The target is a Zn-ribbon domain-containing OB-fold protein from Actinomycetes.

Target sequence: MSQSDFLPPERPGTAPYWDATRSRRLLLQRCRACGQLIHHPREACPHCLAQDFVWEESTGRGSVHAVSVHHRPFEVMTTQDCPYVVAFVDLDDGVRFLSDIVGPDRETAAVGDRVRLVWKPVAGGCHLPLFELDR

Starting nanobody (VHH) sequence: QVQLQESGGGLVQAGGSLRLSCAASGSTIDDYIMGWYRQAPGKLRELVAAIDFLGRTGYADSVKGRFTISRDNAKNTVYLQMNSLKAEDTAVYYCNADFLGGDDEGDYWGQGTQVTVSS

Folding the sequences together gives this model.
């Protein structure tokens, strides 16, 4: 297995999310009926079942909620990617976002650390929303 | 706890196509690494394709360029598009959900769907 490919989702309903990554913008979905912020994008609000959403751009700032350092590859990673750091990030916007923490100090990441959004180019002109420590 | 149900298997002639589906219930698959594995008679189960929570994909060399994994978190479903099928693709195909971020969550597996490629 090699980590080299990324295919944007085929569904039109999530297209605004992936289209925004082309210009390095992270969009979050907000339910207009109940006001809850949602990630990942959905067709109906998981809180109130309404189907009325707006897209809001994230500040890209947050704090580490939980973090794990991996020295062996997952199914989509290779040994050359290791060590990689996976974190649940509590975005300041008010939603939890699962991604990687990158950068040379990534193994020192701990709960409560501040992080900021960074972008990794992928296929189709899109970018992956990753994080680095903000120290 | 996640329950997985595969569908879309069957008999197809070499060079043909199939689309497998894996519908998840019990929990959302949003934070899971989703995968398709296959097992032919007398062989070990092997990873065919995987897709993670960021949309990164990986493929076995034997299927690269022919198979495409995708996920639709809104439908809680994962797909495997299989094109240019060969006899060696004959196997039972299993969907897998592997939780990341807590490390030691157990894997969840479907019951499998048979794919048979005839000459």
């Amino acid at each position: 297995m090699s980590q080299s490919d990324f295919l944007p989702p085929e569904r039109p309903g999530t297209a605004p999310y992936w289209d925004a990554t082309r210009s390095r913008r992270l969009l979050l979905q907000r339910c207009r009926a109940c006001g809850q912020l949602i990630h990942h994008p959905r067709e109906a609000c998981p809180h109130c079942l309404a189907q009325d959403f707006v897209w809001e751009e994230s500040t890209g700032r947050g704090s580490v909620h939980a973090v794990s350092v991996h020295h062996r590859p997952f199914e989509v990673m290779t040994t050359q990617d290791c060590p990689y750091v996976v974190a649940f990030v509590d975005l300041d916007d008010g939603v939890r976002f699962l991604s990687d923490i990158v950068g040379p100090d990534r193994e020192t990441a701990a709960v409560g650390d501040r992080v900021r959004l960074v972008w990794k180019p992928v296929a189709g002109g899109c970018h992956l929303p990753l994080f680095e420590l903000d120290r | 706890q996640v329950q997985l149900q595969e569908s879309g298997g069957g008999l197809v002639q070499a060079g043909g196509s199939l689309r497998l589906s894996c519908a998840a219930s019990g929990s959302t698959i949003d934070d899971y690494i989703m995968g398709w594995y296959r097992q032919a008679p007398g062989k070990l189960r092997e990873l065919v394709a995987a897709i993670d929570f960021l949309g990164r994909t990986g493929y076995a060399d034997s299927v690269k360029g022919r198979f495409t994994i995708s996920r639709d978190n809104a439908k809680n479903t994962v797909y495997l598009q299989m094109n240019s099928l060969k006899a060696e693709d004959t196997a039972v195909y299993y969907c897998n959900a592997d939780f990341l971020g807590g490390d030691d969550e157990g894997d969840y597996w479907g019951q499998g769907t048979q794919v048979t490629v005839s000459s």

All structures and binding outcomes described here are computed predictions, and none comes from an assay.

The predicted interaction between the target and the D103N variant is essentially unaffected. Binder Asp103 (numbered sequentially along the chain) lies in CDR3 and makes no steady contact with the target, nor does the asparagine that replaces it. The charge at this position appears to matter little, and the starting design remains the parent sequence.

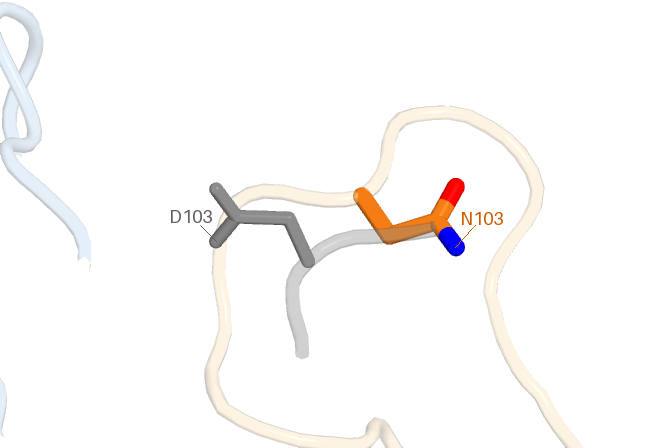
D103N, with the earlier binder laid onto the variant's pose, the old side chain in gray and the new one in orange; target residues, otherwise blue, are too distant to be drawn. In every panel, a dashed line is a polar contact in that particular model; the description keeps to bonds found in a majority of the models.

Under F53L, the predicted affinity of this binder moves sharply downward. In the parent sequence, Phe53 of CDR2 rests against target Val86 and Leu98, whereas the variant cannot be placed on the target with confidence. Leucine is also hydrophobic, so this surface probably requires the size or flat face of the ring.

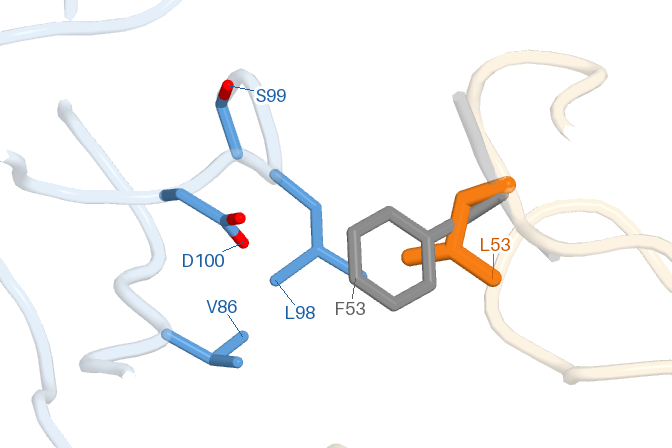
F53L, laid onto the parent's pose, with target Val86, Leu98, Ser99 and Asp100.

For D103Y, the prediction is that binding is down. Binder Asp103 has no lasting contact to lose, yet tyrosine here leaves the complex without a reliable pose. Since asparagine is tolerated, bulk is a likelier cause than loss of charge, although the contacts do not explain the result.

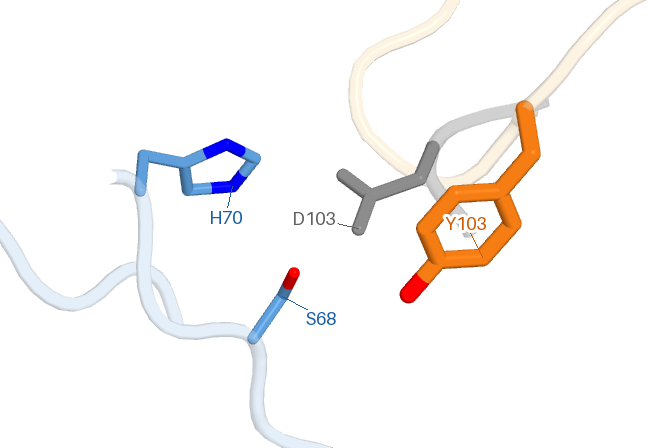
D103Y, laid onto the parent's pose, with target Ser68 and His70.

Variant G101L has increased predicted affinity relative to the parent sequence. Gly101 in CDR3 makes no steady contact, but leucine lies against target strand residues Val67, Ser68, Val86, Phe88 and Leu98. Binder Asp31 also gains a hydrogen bond to target His40, and binder Leu100 gains contact with target His70. Covering a largely hydrophobic surface plausibly accounts for the improvement, and G101L is carried forward.

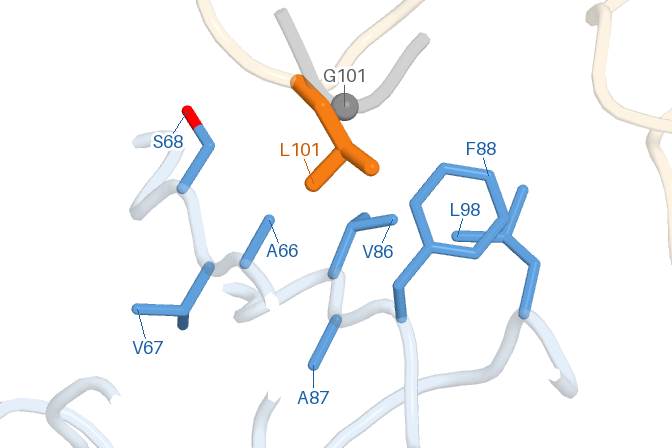
G101L with target Ala66, Val67, Ser68, Val86, Ala87, Phe88 and Leu98.

The modelled interaction between the target and the L100M variant is about unchanged. Leu100 in CDR3 contacts target His70, Tyr84 and Val86, with backbone hydrogen bonds to Ser68 and His70. Methionine keeps the His70 and Tyr84 interactions and reaches target Phe74, but gives up Val86 and the Ser68 bond. The exchange appears even, and the substitution is not retained.

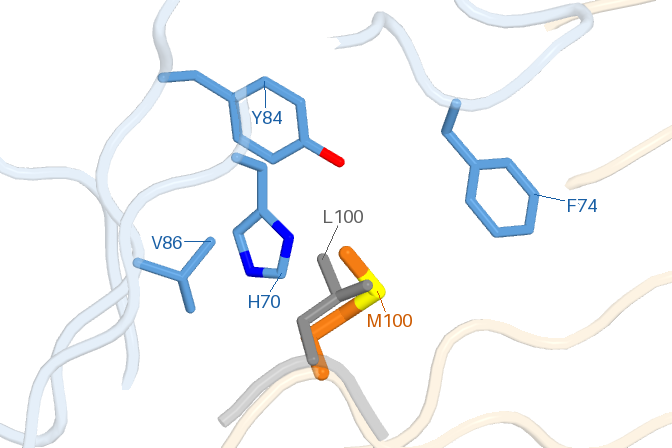
L100M with target His70, Phe74, Tyr84 and Val86.

Under R56T, the computed affinity moves downward. Arg56 in CDR2 forms a salt bridge with target Asp100 and leans on target Leu128, while the short, neutral threonine only grazes target Asp5 and Met77. The bond from binder Asp31 to target His40 also disappears. A new contact between binder Leu101 and target Ala87 seems too little to replace the charge pair and the reach of arginine.

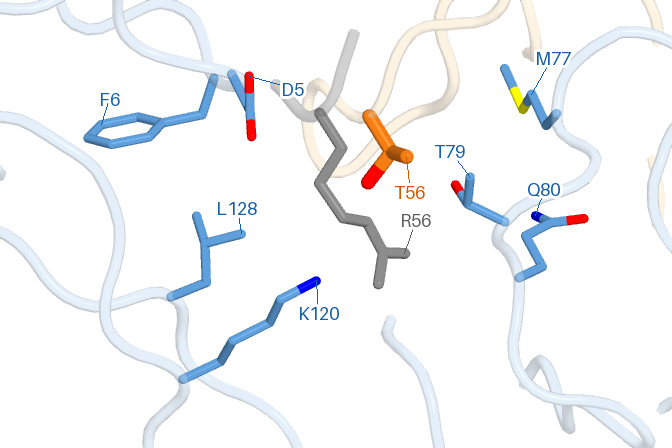
R56T with nearby target residues, including Asp5, Met77, Gln80 and Leu128.

The call for L100I is that predicted binding is flat. Isoleucine meets target His70, Tyr84 and Val86 as binder Leu100 does, but lacks its backbone hydrogen bonds to target Ser68 and His70. Together with L100M, this suggests that the site distinguishes little among hydrophobic side chains of similar size. The parent sequence keeps leucine.

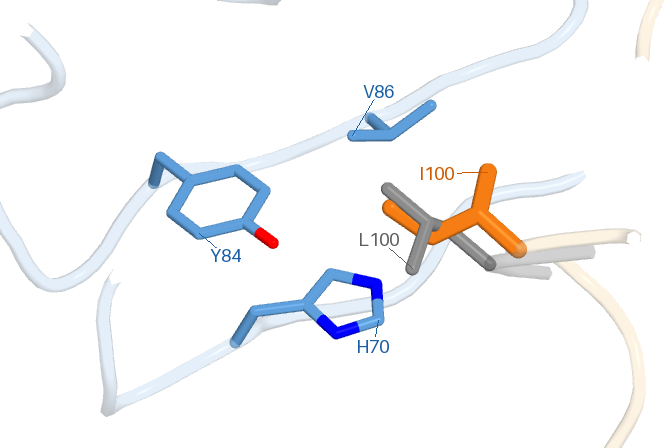
L100I with target His70, Tyr84 and Val86.

Variant F53I has greatly decreased predicted affinity relative to the parent sequence. Binder Phe53 now contacts target Val86, Leu98 and Ser99, and with isoleucine no dependable binding mode emerges. As with leucine, a branched aliphatic group seems unable to stand in for the aromatic ring against these strands.

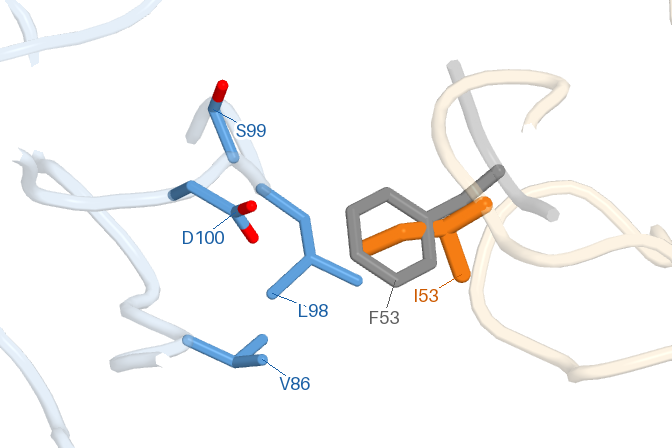
F53I with target Val86, Leu98, Ser99 and Asp100.

The predicted interaction between the target and the L101K variant suffers. Lysine leaves the patch around target Val67, Val86 and Phe88 that binder Leu101 covers, and only brushes target His70 and Phe74. Binder Leu100 trades its packing against target His70 for Leu98, and binder Leu47 meets target Glu75. The likely cause is the cost of burying a charge on a nonpolar surface.

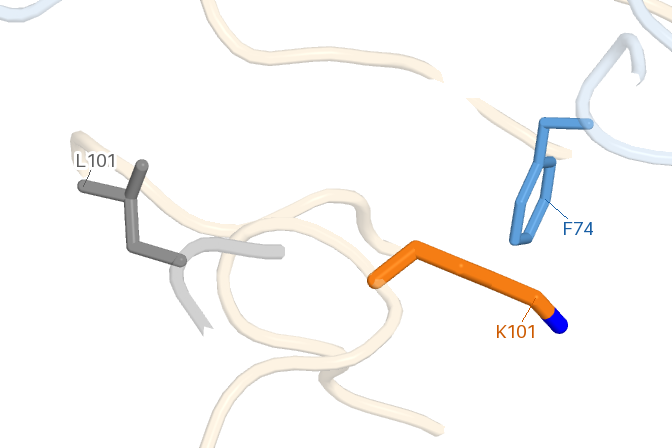
L101K, with the earlier binder laid onto the variant's pose, near target Phe74.

Under F53L, now made in the parent sequence carrying G101L, the expected affinity moves steeply downward. The contacts of binder Phe53 with target Val86, Leu98 and Ser99 again give way to an uncertain pose. The added CDR3 packing apparently does not relieve the need for the ring in CDR2.

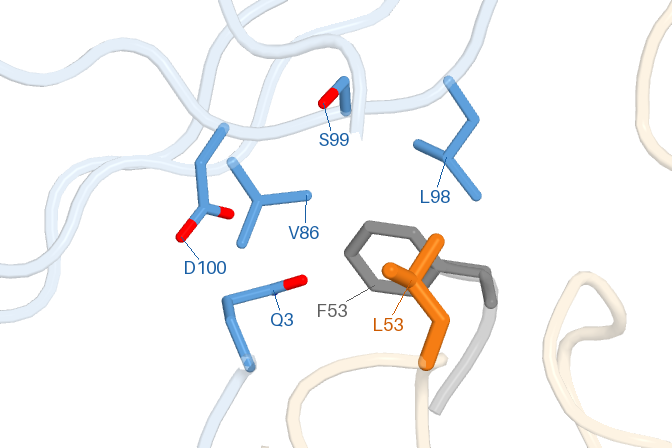
F53L with target Gln3, Val86, Leu98, Ser99 and Asp100.

For G55Y, the prediction is that binding is up. Gly55 in CDR2 only skims the target's N-terminal loop, whereas tyrosine settles against target Phe6, Leu7, Pro8, Pro9 and Trp18 and forms a main-chain hydrogen bond with Leu7. Proline and aromatic residues are good partners for a tyrosine ring, which probably helps secure this loop. Binder Thr57 also gains a hydrogen bond to the backbone of target Ser4, and binder Leu47 and Leu101 reach target Glu75 and Ala87, respectively. G55Y joins G101L in the parent sequence.

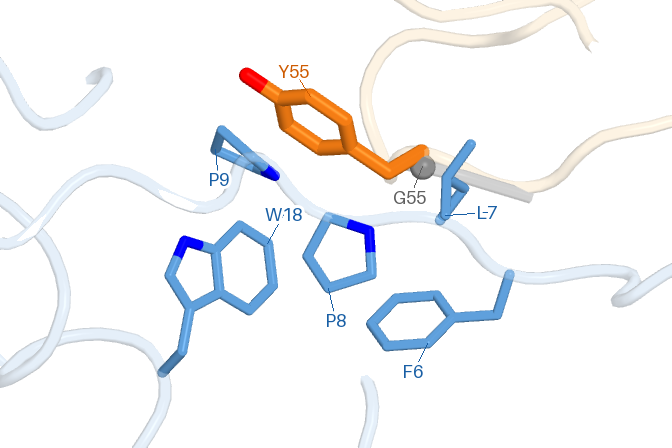
G55Y with target Phe6, Leu7, Pro8, Pro9 and Trp18.

Variant T57K has decreased computed affinity relative to the parent sequence. Thr57 in CDR2 hydrogen bonds to the backbone of target Ser4 and pairs main chain to main chain with target Asp5. Lysine makes only glancing contact with target Asp5 and Met77, and binder Tyr55 loses its hold on target Leu7 and Pro8. Threonine, which favors an extended backbone, may keep CDR2 aligned with the target loop.

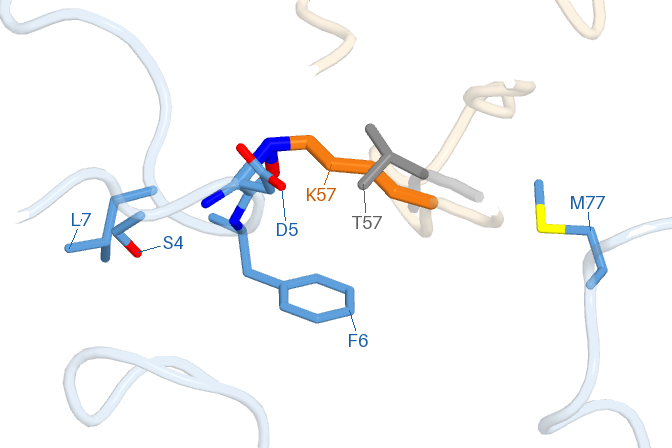
T57K with target Ser4, Asp5, Phe6, Leu7 and Met77.

The modelled interaction between the target and the L100G variant benefits. Binder Leu100 contacts target His70 and makes backbone hydrogen bonds to Ser68 and His70, while glycine scarcely reaches target Val86 and Leu98. However, the neighboring binder Leu101 now takes over the backbone bonds to Ser68 and His70. The conformational freedom of glycine, which methionine and isoleucine lack, may let CDR3 seat Leu101 more favorably. L100G is carried forward.

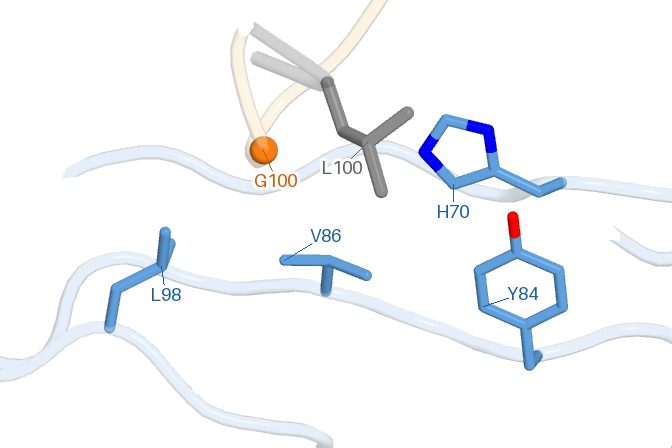
L100G with target His70, Tyr84, Val86 and Leu98.

Under I51L, the predicted affinity moves far downward. Ile51 in CDR2 has only marginal contact with target Leu7, and leucine is similarly marginal at target Met77. Elsewhere, binder Tyr55 loses its packing and main-chain bond with target Leu7, and binder Asp31 loses its bond to target His40. The effect is probably indirect, with Ile51 supporting the shape of CDR2.

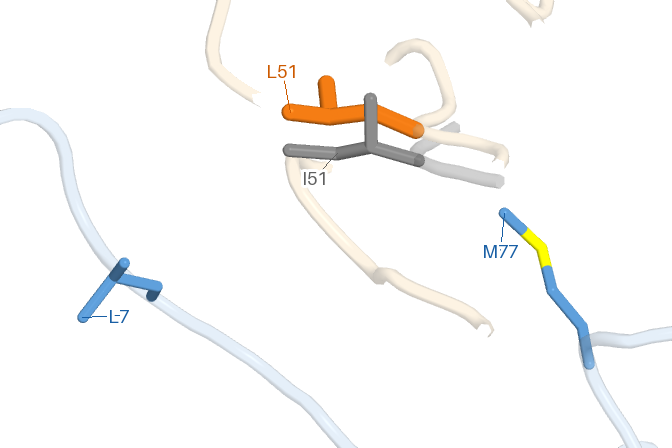
I51L with target Leu7 and Met77.

The call for A50Y is that computed binding is roughly flat. Ala50 in CDR2 sits against target Phe74 and Met77, while tyrosine contacts target Thr78 instead. Binder Tyr37 gains a hydrogen bond to target Glu75, but binder Leu47, Asp52 and Thr57 lose their respective interactions with target Val76, Met77 and Ser4. Gains and losses seem to cancel, and alanine stays.

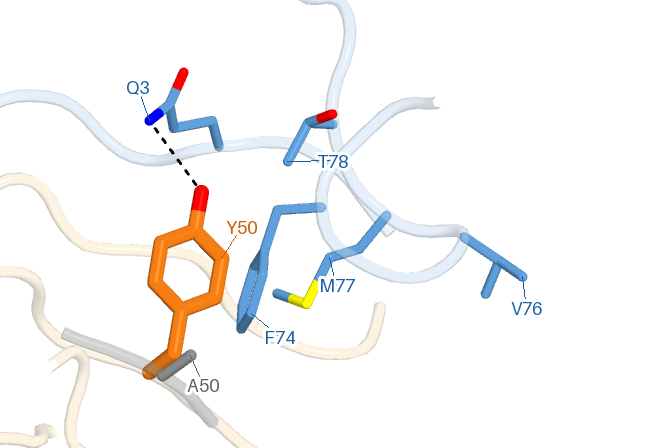
A50Y with target Gln3, Phe74, Val76, Met77 and Thr78.

Variant G100S has decreased predicted affinity relative to the parent sequence. Neither residue engages the target much: binder Gly100 lightly touches target Val86 and Leu98, and serine does the same at Ser68 and His70. With serine, though, binder Leu101 loses its backbone hydrogen bond to target His70. This suggests that the advantage of glycine lies in backbone geometry more than in small size alone.

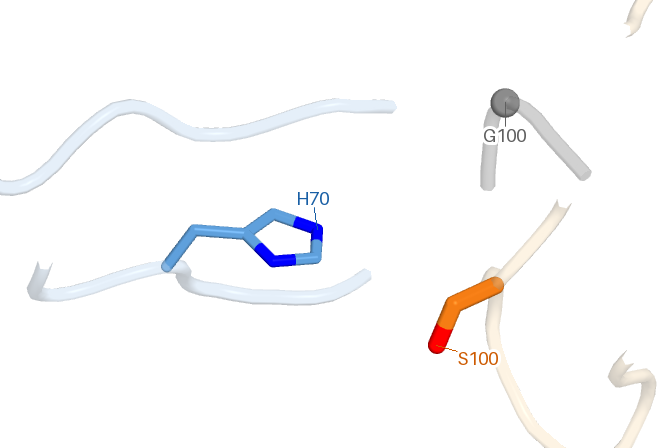
G100S, with the earlier binder laid onto the variant's pose, near target His70.

The predicted interaction between the target and the L54V variant suffers severely. Leu54 in CDR2 contacts target Ser99, and valine keeps this contact while adding target Leu130. Binder Thr28, Tyr55 and Asp72 newly meet target Arg42, Leu128 and Pro9, respectively. However, Tyr55 loses its packing and main-chain bond with target Leu7, and binder Asp31 loses its bond to target His40. The shorter, β-branched side chain may shift the binder into a poorer fit despite the new contacts.

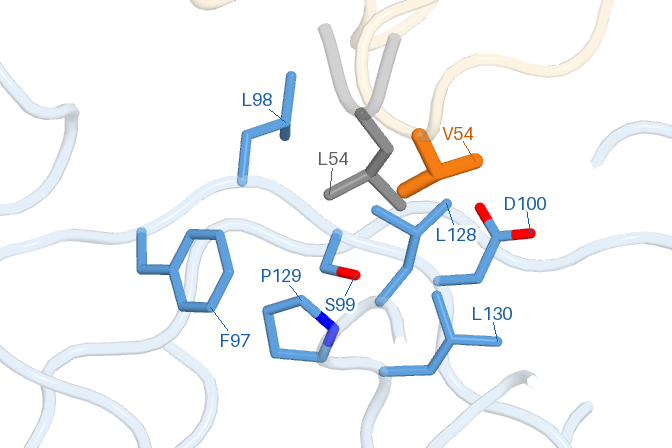
L54V with nearby target residues, including Leu98, Ser99, Leu128 and Leu130.

The best design overall carries G55Y, L100G and G101L. Its interface is modelled with confidence, and it is predicted to bind far better than the starting design.

Final sequence: QVQLQESGGGLVQAGGSLRLSCAASGSTIDDYIMGWYRQAPGKLRELVAAIDFLYRTGYADSVKGRFTISRDNAKNTVYLQMNSLKAEDTAVYYCNADFGLGDDEGDYWGQGTQVTVSS

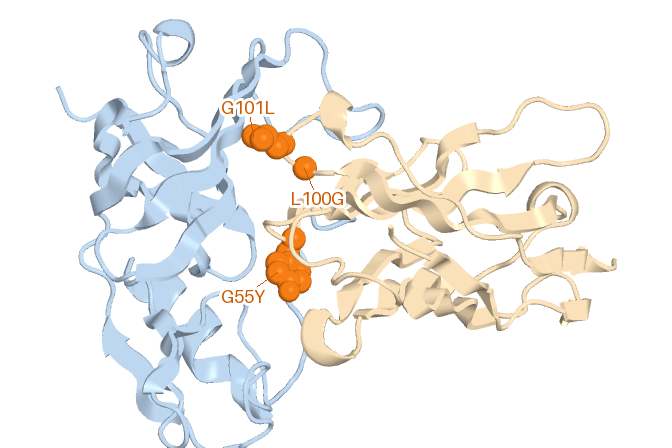
The whole final complex, with the target in pale blue, the binder in pale orange and the side chains that differ from the start as orange spheres.

The predictions favor a binder that covers the target's hydrophobic strands while holding its N-terminal loop. On the strands, this means an aromatic ring at binder position 53, against target Val86 and Leu98, and a nonpolar side chain such as leucine at binder position 101, against target Val67, Val86 and Phe88. Glycine is preferred just before it, at position 100. Along the loop, binder Tyr55 supplies ring packing and shares the main-chain pairing with Thr57. Binder Arg56 provides a long, positive partner for target Asp100. The salt bridges from binder Asp30 and Asp72 to target Arg42 and Arg11 are present in both the starting and final designs, although no variant tests them.

The predictions disfavor leucine or isoleucine at binder position 53, lysine at 57 or 101, threonine at 56, serine in place of Gly100 and tyrosine at 103. They also favor keeping binder Ile51 and Leu54, where even conservative substitutions detach Tyr55 from target Leu7 and carry a large predicted cost.